Target, the molybdopterin synthase sulfur carrier subunit from Agaricomycetes: MAALRTPSITVLYFAAASTATGLTTEEVELPRAQGGEGASLPLTQLAALLTSRHPNTSLGSVLEESQWAVDAEMVEDPTQVTLRGGEEVAVICPVSGG

Starting binder, a nanobody: QVKLEESGGGLVQAGGSLRLSCAASERPSSDFAMAWFRQAPGAEREFVAVIRWSRDRTYYADSVKGRFTISRDNAKVTVYLQMNNLKREDTAVYFCAVSLDTILLRRREFYDYWGQGTQVTVSS

A model of the two together, with the target as the first chain:
């Protein structure tokens, strides 16, 4: 019998985001929508979800200044994107001296 | 410096298949991606397919999904493009490319190394 699996995404961390989390990647399960059939997550809610997974870090402030790429494409308007599982989401931090 | 050598191009009838190969002269870095782009005469170089080396994750242009498959041989630092059900619209010079940034992999300006290209011609 195949196990039921909660949809998930792969988050890629670079630069300051990687420093804040101590990770280069993270598998993140999507929350189930109340009354809905699948789990999904508006991209606009991802920052809060990731921040809650990494309390007491600078990740929240890093994400406030960052953009997203989904499946290797820059997201111009996050309000137009809903994650449904299987996506690769990269945190694109502003370039700073290193 | 990474050098890329493509092979496998040629003339094929519509509906046919070809397999392209691209060997890198050395492993570019600990994490990188290898891709195929193509350019028809008078057109811009366009994205075809990419494989992220460390995670074996692939992306395809919509025009080739279901017909083309990108794969790799890690030991040979070689990427392949299996092209099936070829159409006249697939006629182009196919270029191998490497990206060291590995974030925005569908856009040609984020690629650091390029091969010389191999011609694929699909006859009707």
């Amino acid at each position: 019998m195949a196990a039921l699996r909660t949809p998930s995404i792969t988050v890629l961390y670079f630069a300051a985001a990687s420093t804040a989390t101590g990770l280069t990647t993270e598998e993140v399960e999507l929350p189930r929508a109340q009354g809905g059939e699948g789990a999904s997550l508006p991209l606009t809610q991802l920052a809060a979800l990731l921040t809650s997974r990494h309390p007491n870090t600078s990740l929240g402030s890093v994400l406030e200044e960052s953009q997203w790429a989904v499946d290797a494409e820059m997201v111009e308007d996050p309000t137009q994107v809903t994650l449904r599982g299987g996506e690769e989401v990269a945190v694109i931090c502003p370039v700073s001296g290193g | 410096q990474v050098k890329l050598e493509e092979s496998g191009g040629g003339l094929v009838q519509a509906g046919g298949s070809l397999r392209l190969s691209c060997a890198a002269s050395e492993r570019p870095s600990s994490d990188f991606a290898m891709a195929w782009f193509r350019q028809a005469p008078g057109a811009e170089r366009e994205f075809v397919a990419v494989i992220r080396w460390s995670r074996d994750r692939t992306y395809y242009a919509d025009s080739v999904k279901g017909r083309f498959t990108i794969s790799r041989d890690n030991a040979k630092v070689t990427v392949y493009l299996q092209m099936n059900n070829l159409k006249r619209e697939d006629t182009a010079v196919y270029f191998c490319a490497v990206s060291l940034d590995t974030i925005l992999l569908r856009r040609r300006e984020f690629y650091d190394y390029w091969g010389q290209g191999t011609q694929v011609t699909v006859s009707s």

The target site combines a nonpolar patch (F14, A69, M74, A90, I92) with acidic residues (D71, E73, E88). The binder's CDR3 loop lies on the patch and along target residues 71 to 74, while CDR2 faces D71 and E88. Numbering is sequential along each chain, not an antibody scheme.

All structures and binding outcomes here are computed, with none confirmed by experiment. Each variant makes one change to the incumbent, the best binder so far.

## Variant 1: Y59R

Problem: Binder Y59, in CDR2, rests on target D71 and A72 and hydrogen bonds to E88. Judge Y59R: does predicted binding drop?

Solution: Yes, steeply, and no reliable pose emerges. Although arginine complements the nearby acids in charge, this spot probably needs a ring that both packs and hydrogen bonds.

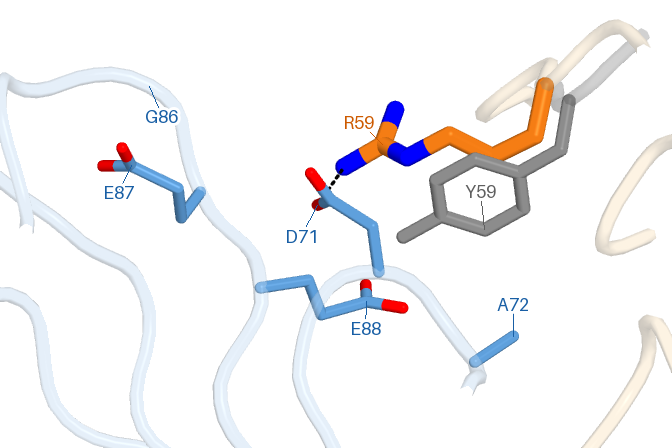
Y59R beside target D71, A72 and E88, with the old side chain gray, the new one orange and target residues blue. Throughout, dashed lines are the polar contacts of just the one model drawn; the text counts only contacts that most of the models share.

## Variant 2: I103P

Problem: Binder I103, in CDR3, sits against target F14 and I92. What does I103P do to binding?

Solution: It enhances predicted binding and becomes the incumbent. Proline keeps both contacts, and binder D101 now meets target F14. The ring may stiffen the loop in a shape that suits the patch.

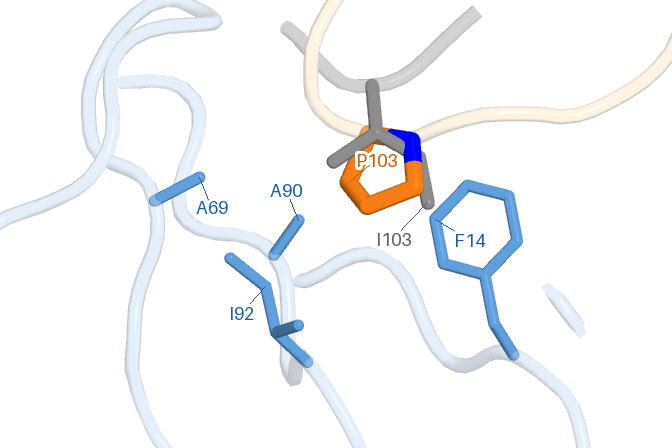
I103P with target F14, A90 and I92.

## Variant 3: T102V

Problem: Binder T102, in CDR3, only grazes target F14. Does T102V give better affinity than the incumbent has?

Solution: Yes, predicted affinity is better, and the change is kept. Valine also just grazes F14, but binder P103 gains target A90, while binder L105 loses its packing on target A72. The benefit may come indirectly, from how the loop settles.

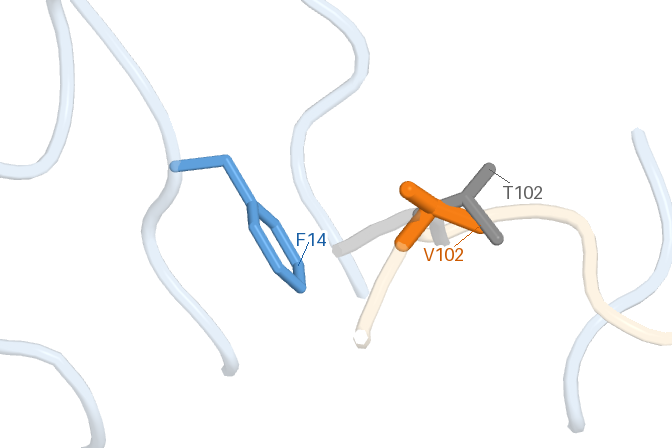
T102V with target F14.

## Variant 4: P103L

Problem: Binder P103 now nestles against target F14, A90 and I92. Would you keep P103L or drop it?

Solution: Drop it; predicted binding suffers badly, and the binder cannot be placed with confidence. Leucine is nonpolar too, so proline's shape or backbone restraint seems to matter.

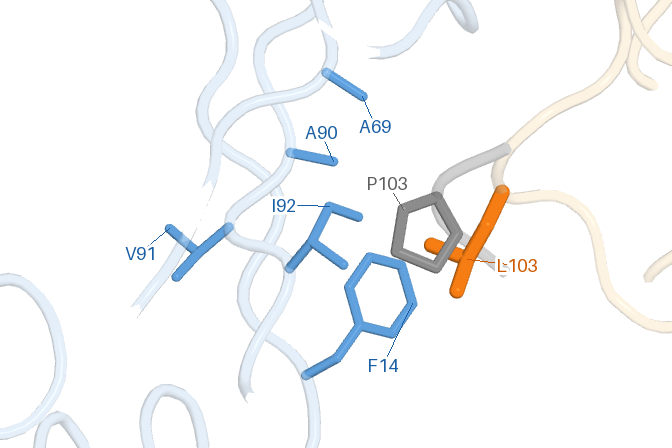
P103L with target F14, A90 and I92.

## Variant 5: R107H

Problem: Binder R107, in CDR3, brushes target M74. Is R107H likely to make the binder stickier?

Solution: No, predicted binding is about unchanged, so R107 stays. Histidine makes no lasting contact, suggesting a peripheral position. Binder L105 gains a backbone hydrogen bond to target A72, and binder R55 loses a salt bridge to target E88.

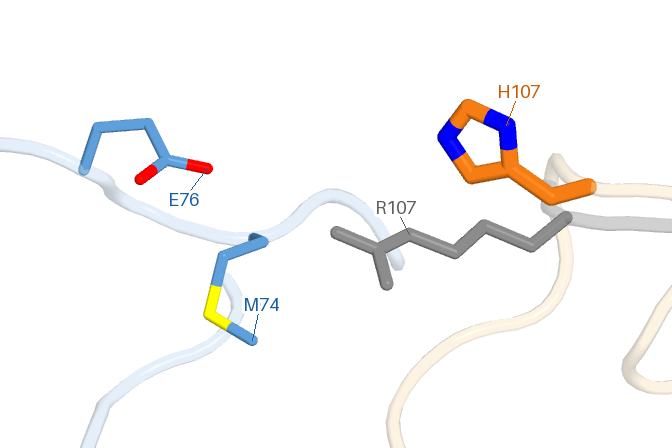
R107H with target M74 and E76.

## Variant 6: L104Y

Problem: Binder L104, in CDR3, lies against target E73, M74 and I92. In your view, does L104Y leave the target bound more firmly?

Solution: No, far less firmly in the prediction. Tyrosine keeps those partners and adds target A69, and binder L105 gains packing and a backbone bond with target A72. However, binder P103 loses target A90, so the bulky ring may unseat its neighbour.

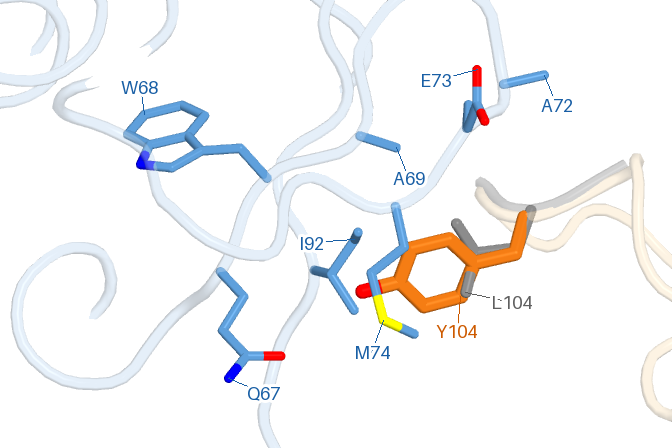
L104Y with target A69, E73, M74 and I92.

## Variant 7: P103F

Problem: Binder P103 contacts target F14, A90 and I92. Judge P103F: does predicted binding drop?

Solution: Yes, sharply. Phenylalanine retains F14 and I92 but not A90. Binder V102 and L105 gain packing, yet binder R52 and R55 leave target L12, and R55 loses its hydrogen bond to target T25. Extra bulk in CDR3 may shift CDR2 as well.

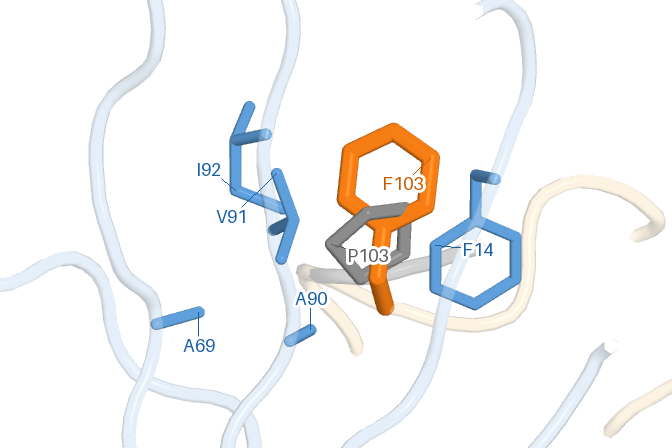
P103F with target F14, A90 and I92.

## Variant 8: R57T

Problem: Binder R57, in CDR2, forms a salt bridge with target D71, hydrogen bonds to the G86 backbone and leans on E88. What does R57T do to binding?

Solution: It impairs predicted binding. Threonine scarcely reaches E88, and binder R55 loses its salt bridge there, though binder L105 gains a backbone bond to target A72. This acidic area probably rewards arginine's length and charge.

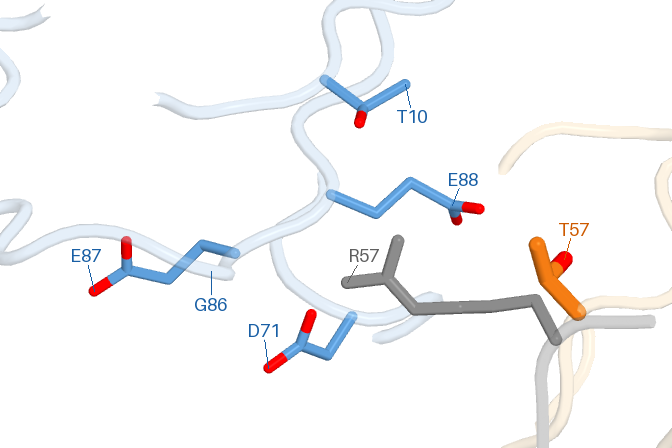
R57T with target D71, G86 and E88.

## Variant 9: P103R

Problem: Binder P103 sits on target F14, A90 and I92. Does P103R give better affinity than the incumbent has?

Solution: No, predicted affinity is much poorer. Arginine touches F14 and I92 but misses A90. Binder V102 and L105 gain packing, while binder R52 loses target L12 and binder R55 loses target T25. A long, charged chain seems ill suited to this nonpolar spot.

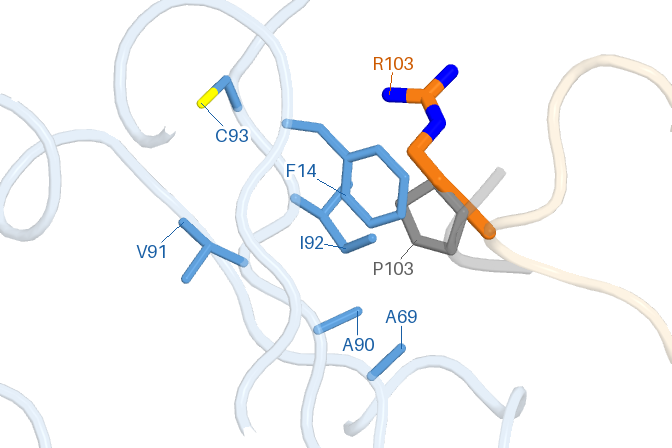
P103R with target F14, A90 and I92.

## Variant 10: R106N

Problem: Binder R106, in CDR3, hydrogen bonds to the backbone of target D71 and lies along A72 and E73. Would you keep R106N or drop it?

Solution: Drop it; predicted binding suffers greatly. Asparagine holds only E73. Binder L105 gains contacts with A72, but binder R57 and P103 lose packing on target E88 and A90, respectively. A short polar group probably cannot replace arginine's hydrocarbon stem.

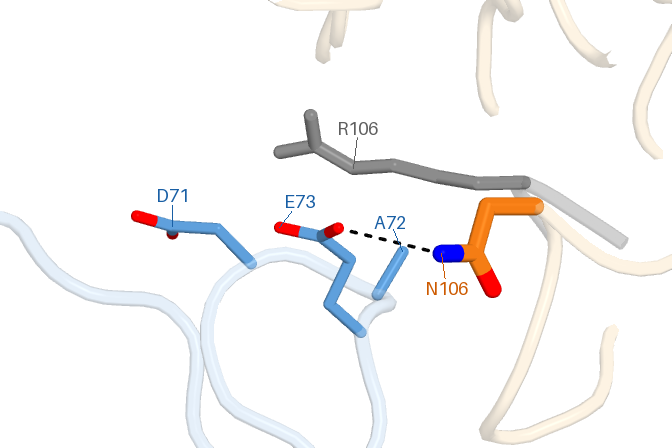
R106N with target D71, A72 and E73.

## Variant 11: P103V

Problem: Binder P103 meets target F14, A90 and I92. Is P103V likely to make the binder stickier?

Solution: No, it is predicted to be far less sticky. Valine keeps F14 and I92 but loses A90. CDR2 contacts with target L12 and T25 also go, although binder L105 gains contacts with target A72. Small size is apparently not enough, which points to proline's ring.

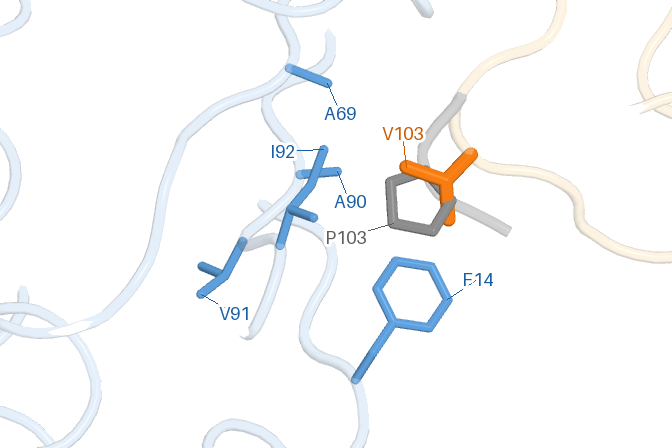
P103V with target F14, A90 and I92.

## Variant 12: R106S

Problem: Binder R106 covers target A72 and E73 and bonds to the D71 backbone. Do you think R106S leaves the target bound more firmly?

Solution: No, the predicted hold is much weaker, with no dependable pose from which to read contacts. Like asparagine, serine is probably too short and polar to cover this loop.

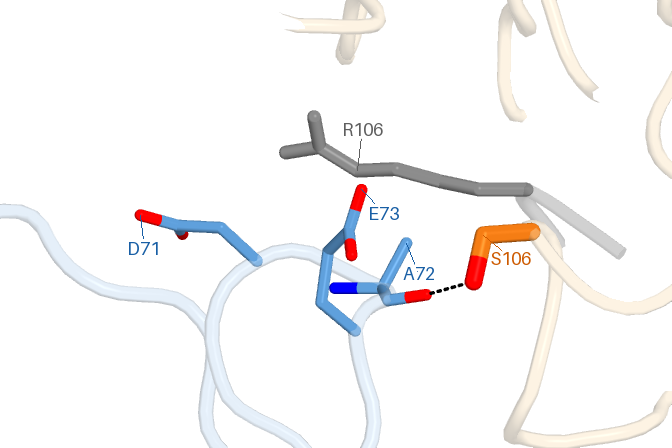
R106S with target D71, A72 and E73.

## Variant 13: R57P

Problem: Binder R57 engages target D71, G86 and E88. Judge R57P: does predicted binding drop?

Solution: Yes, it drops. Proline merely skims E88. As with threonine, binder R55 loses its bridge to E88 while binder L105 gains a backbone bond to target A72. The similar results suggest that losing arginine is the main cost.

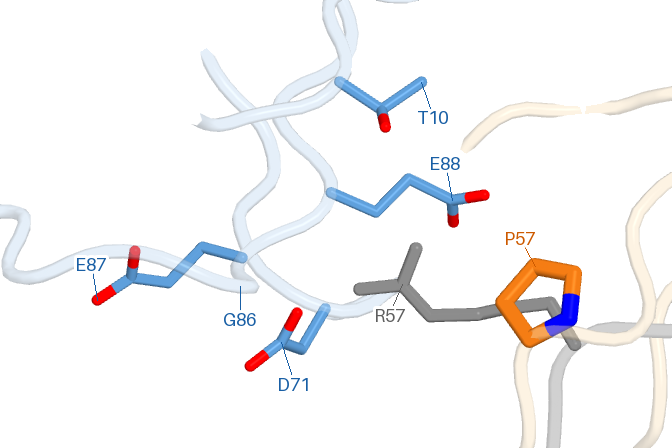
R57P with target D71, G86 and E88.

## Variant 14: L104G

Problem: Binder L104 presses on target E73, M74 and I92. What does L104G do to binding?

Solution: It impairs predicted binding. Glycine gives up those contacts and only brushes target A72. Binder Y59, L105 and L106's predecessor R106 gain contacts at target D71 or A72, while binder R55 loses target L12 and T25. Leaving the nonpolar surface uncovered is the likely cost.

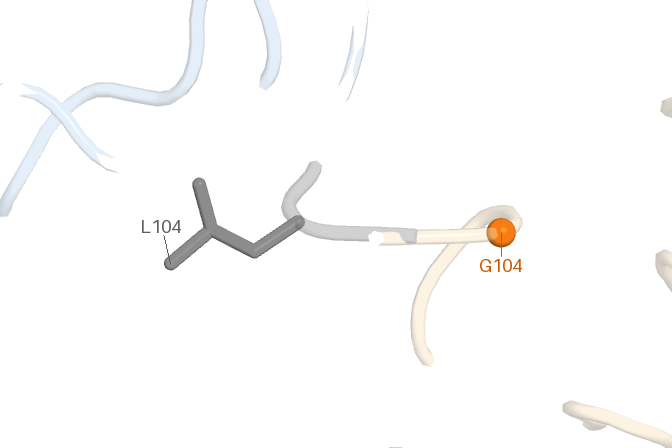
L104G, with the old binder laid onto the new pose and no target residue near enough to draw.

## Variant 15: R106L

Problem: Binder R106 bonds to the target D71 backbone and rests on A72 and E73. Does R106L give better affinity than the incumbent has?

Solution: Yes, predicted affinity is better, making this the new incumbent. Leucine gives up the hydrogen bond but still covers A72 and E73. Binder L105 gains a backbone bond to A72, and binder Y59 loses packing on target E88. Hydrocarbon coverage seems to matter more here than charge.

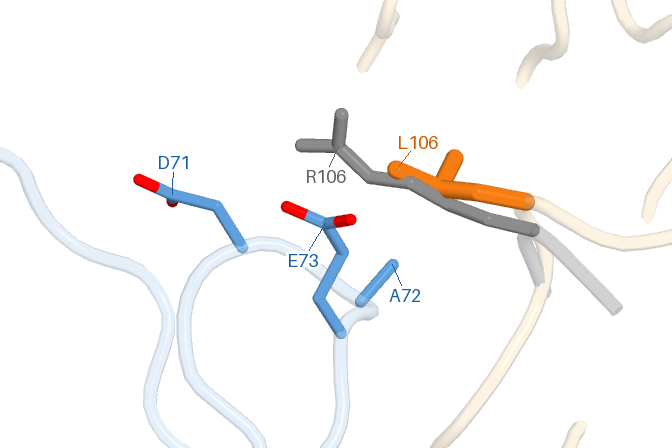
R106L with target D71, A72 and E73.

## Variant 16: L104V

Problem: Binder L104 touches target E73, M74 and I92. Would you keep L104V or drop it?

Solution: Either way; predicted binding hardly shifts, and L104 stays. Valine holds only M74, and binder R55 loses its bond to target T25. A smaller aliphatic group appears sufficient, though the contacts do not explain why these losses cost so little.

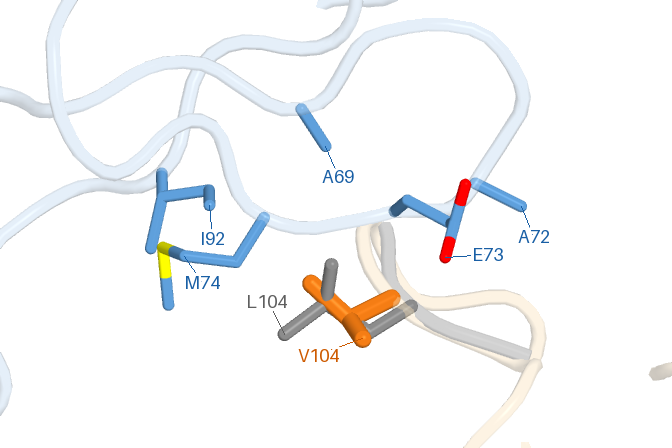
L104V with target E73, M74 and I92.

## Variant 17: L106K

Problem: Binder L106 lies across target A72 and E73. Is L106K likely to make the binder stickier?

Solution: No, predicted binding is about the same, so L106 stays. Lysine keeps both contacts and adds a salt bridge to E73, while binder L105 loses its backbone bond to A72. Lysine's stem probably stands in for leucine, with no net gain from the charge.

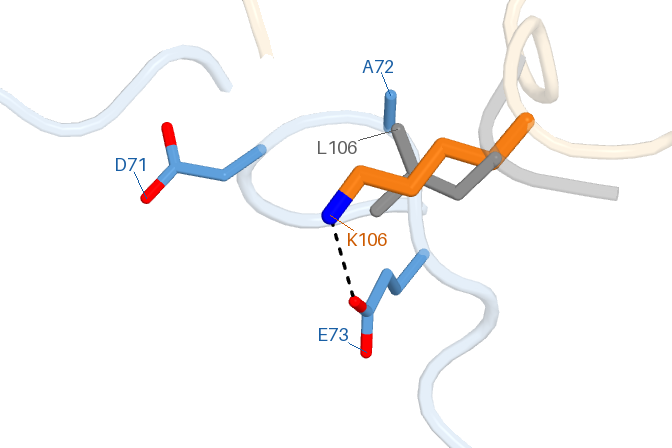
L106K with target D71, A72 and E73.

## Variant 18: Y59H

Problem: Binder Y59 sits on target D71 and A72 and hydrogen bonds to E88. Would you say Y59H leaves the target bound more firmly?

Solution: No, about as firmly in the prediction, and Y59 stays. Histidine preserves these contacts and also packs against E88, so another polar ring seems able to do the job. Binder R55 trades target T25 for the T24 backbone, and binder R57 trades its bridge to target D71 for a hydrogen bond to target T10.

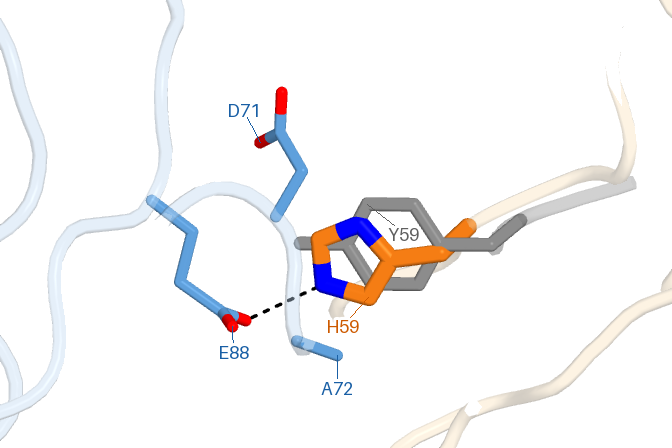
Y59H with target D71, A72 and E88.

## Variant 19: L104H

Problem: Binder L104 rests against target E73, M74 and I92. Judge L104H: does predicted binding drop?

Solution: Yes, severely, and no trustworthy pose results. Taken with tyrosine, this suggests that a polar aromatic ring fits here even less well than no side chain at all.

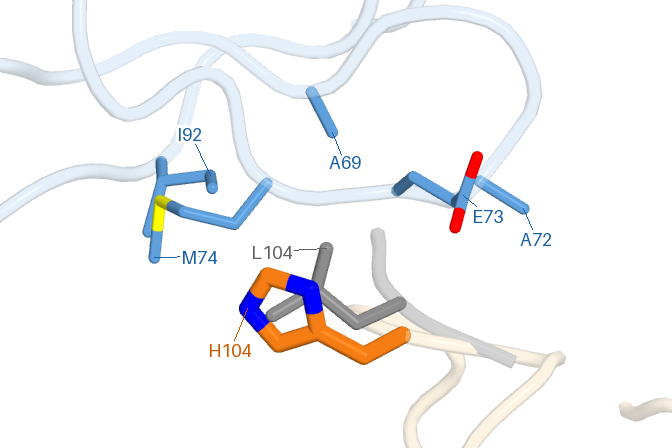
L104H laid onto the earlier design's pose, with target E73, M74 and I92.

## The resulting design

The best design carries T102V+I103P+R106L: QVKLEESGGGLVQAGGSLRLSCAASERPSSDFAMAWFRQAPGAEREFVAVIRWSRDRTYYADSVKGRFTISRDNAKVTVYLQMNNLKREDTAVYFCAVSLDVPLLLRREFYDYWGQGTQVTVSS

It is predicted to bind far better than the starting binder, and its interface is modelled with confidence.

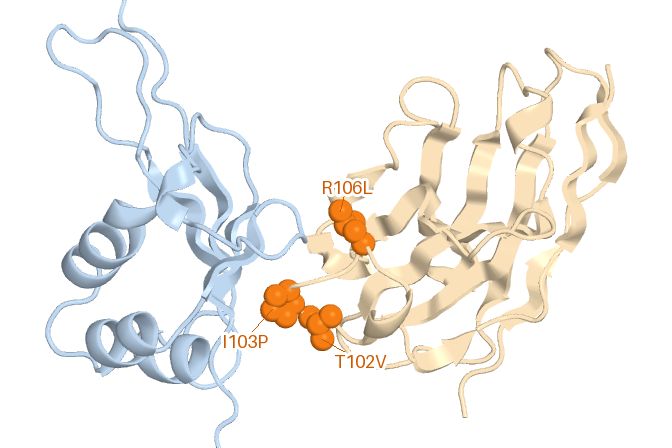
The whole final complex, target pale blue and binder pale orange, with the side chains of T102V+I103P+R106L as orange spheres.

## What this target wants

In CDR3, the predictions favor a close nonpolar fit. Binder position 103 prefers proline against target F14, A90 and I92, and every alternative tried does worse. Valine beats threonine at 102, probably indirectly. Position 104 takes leucine or valine over target M74. Position 106 favors enough hydrocarbon to cover target A72 and E73, supplied about equally well by leucine or lysine.

In CDR2, the predictions favor polar partners for target D71 and E88: arginine at binder position 57 and a hydrogen-bonding ring, tyrosine or histidine, at 59. Binder R52 bridges to target E88 and binder R55 bonds to target T25, though neither position is varied here.

The changes to avoid in the binder are replacing P103, putting glycine or a polar ring at 104, using short polar residues at 106, shortening R57 and placing arginine at 59. Neither added contacts nor added positive charge ensures better predicted binding.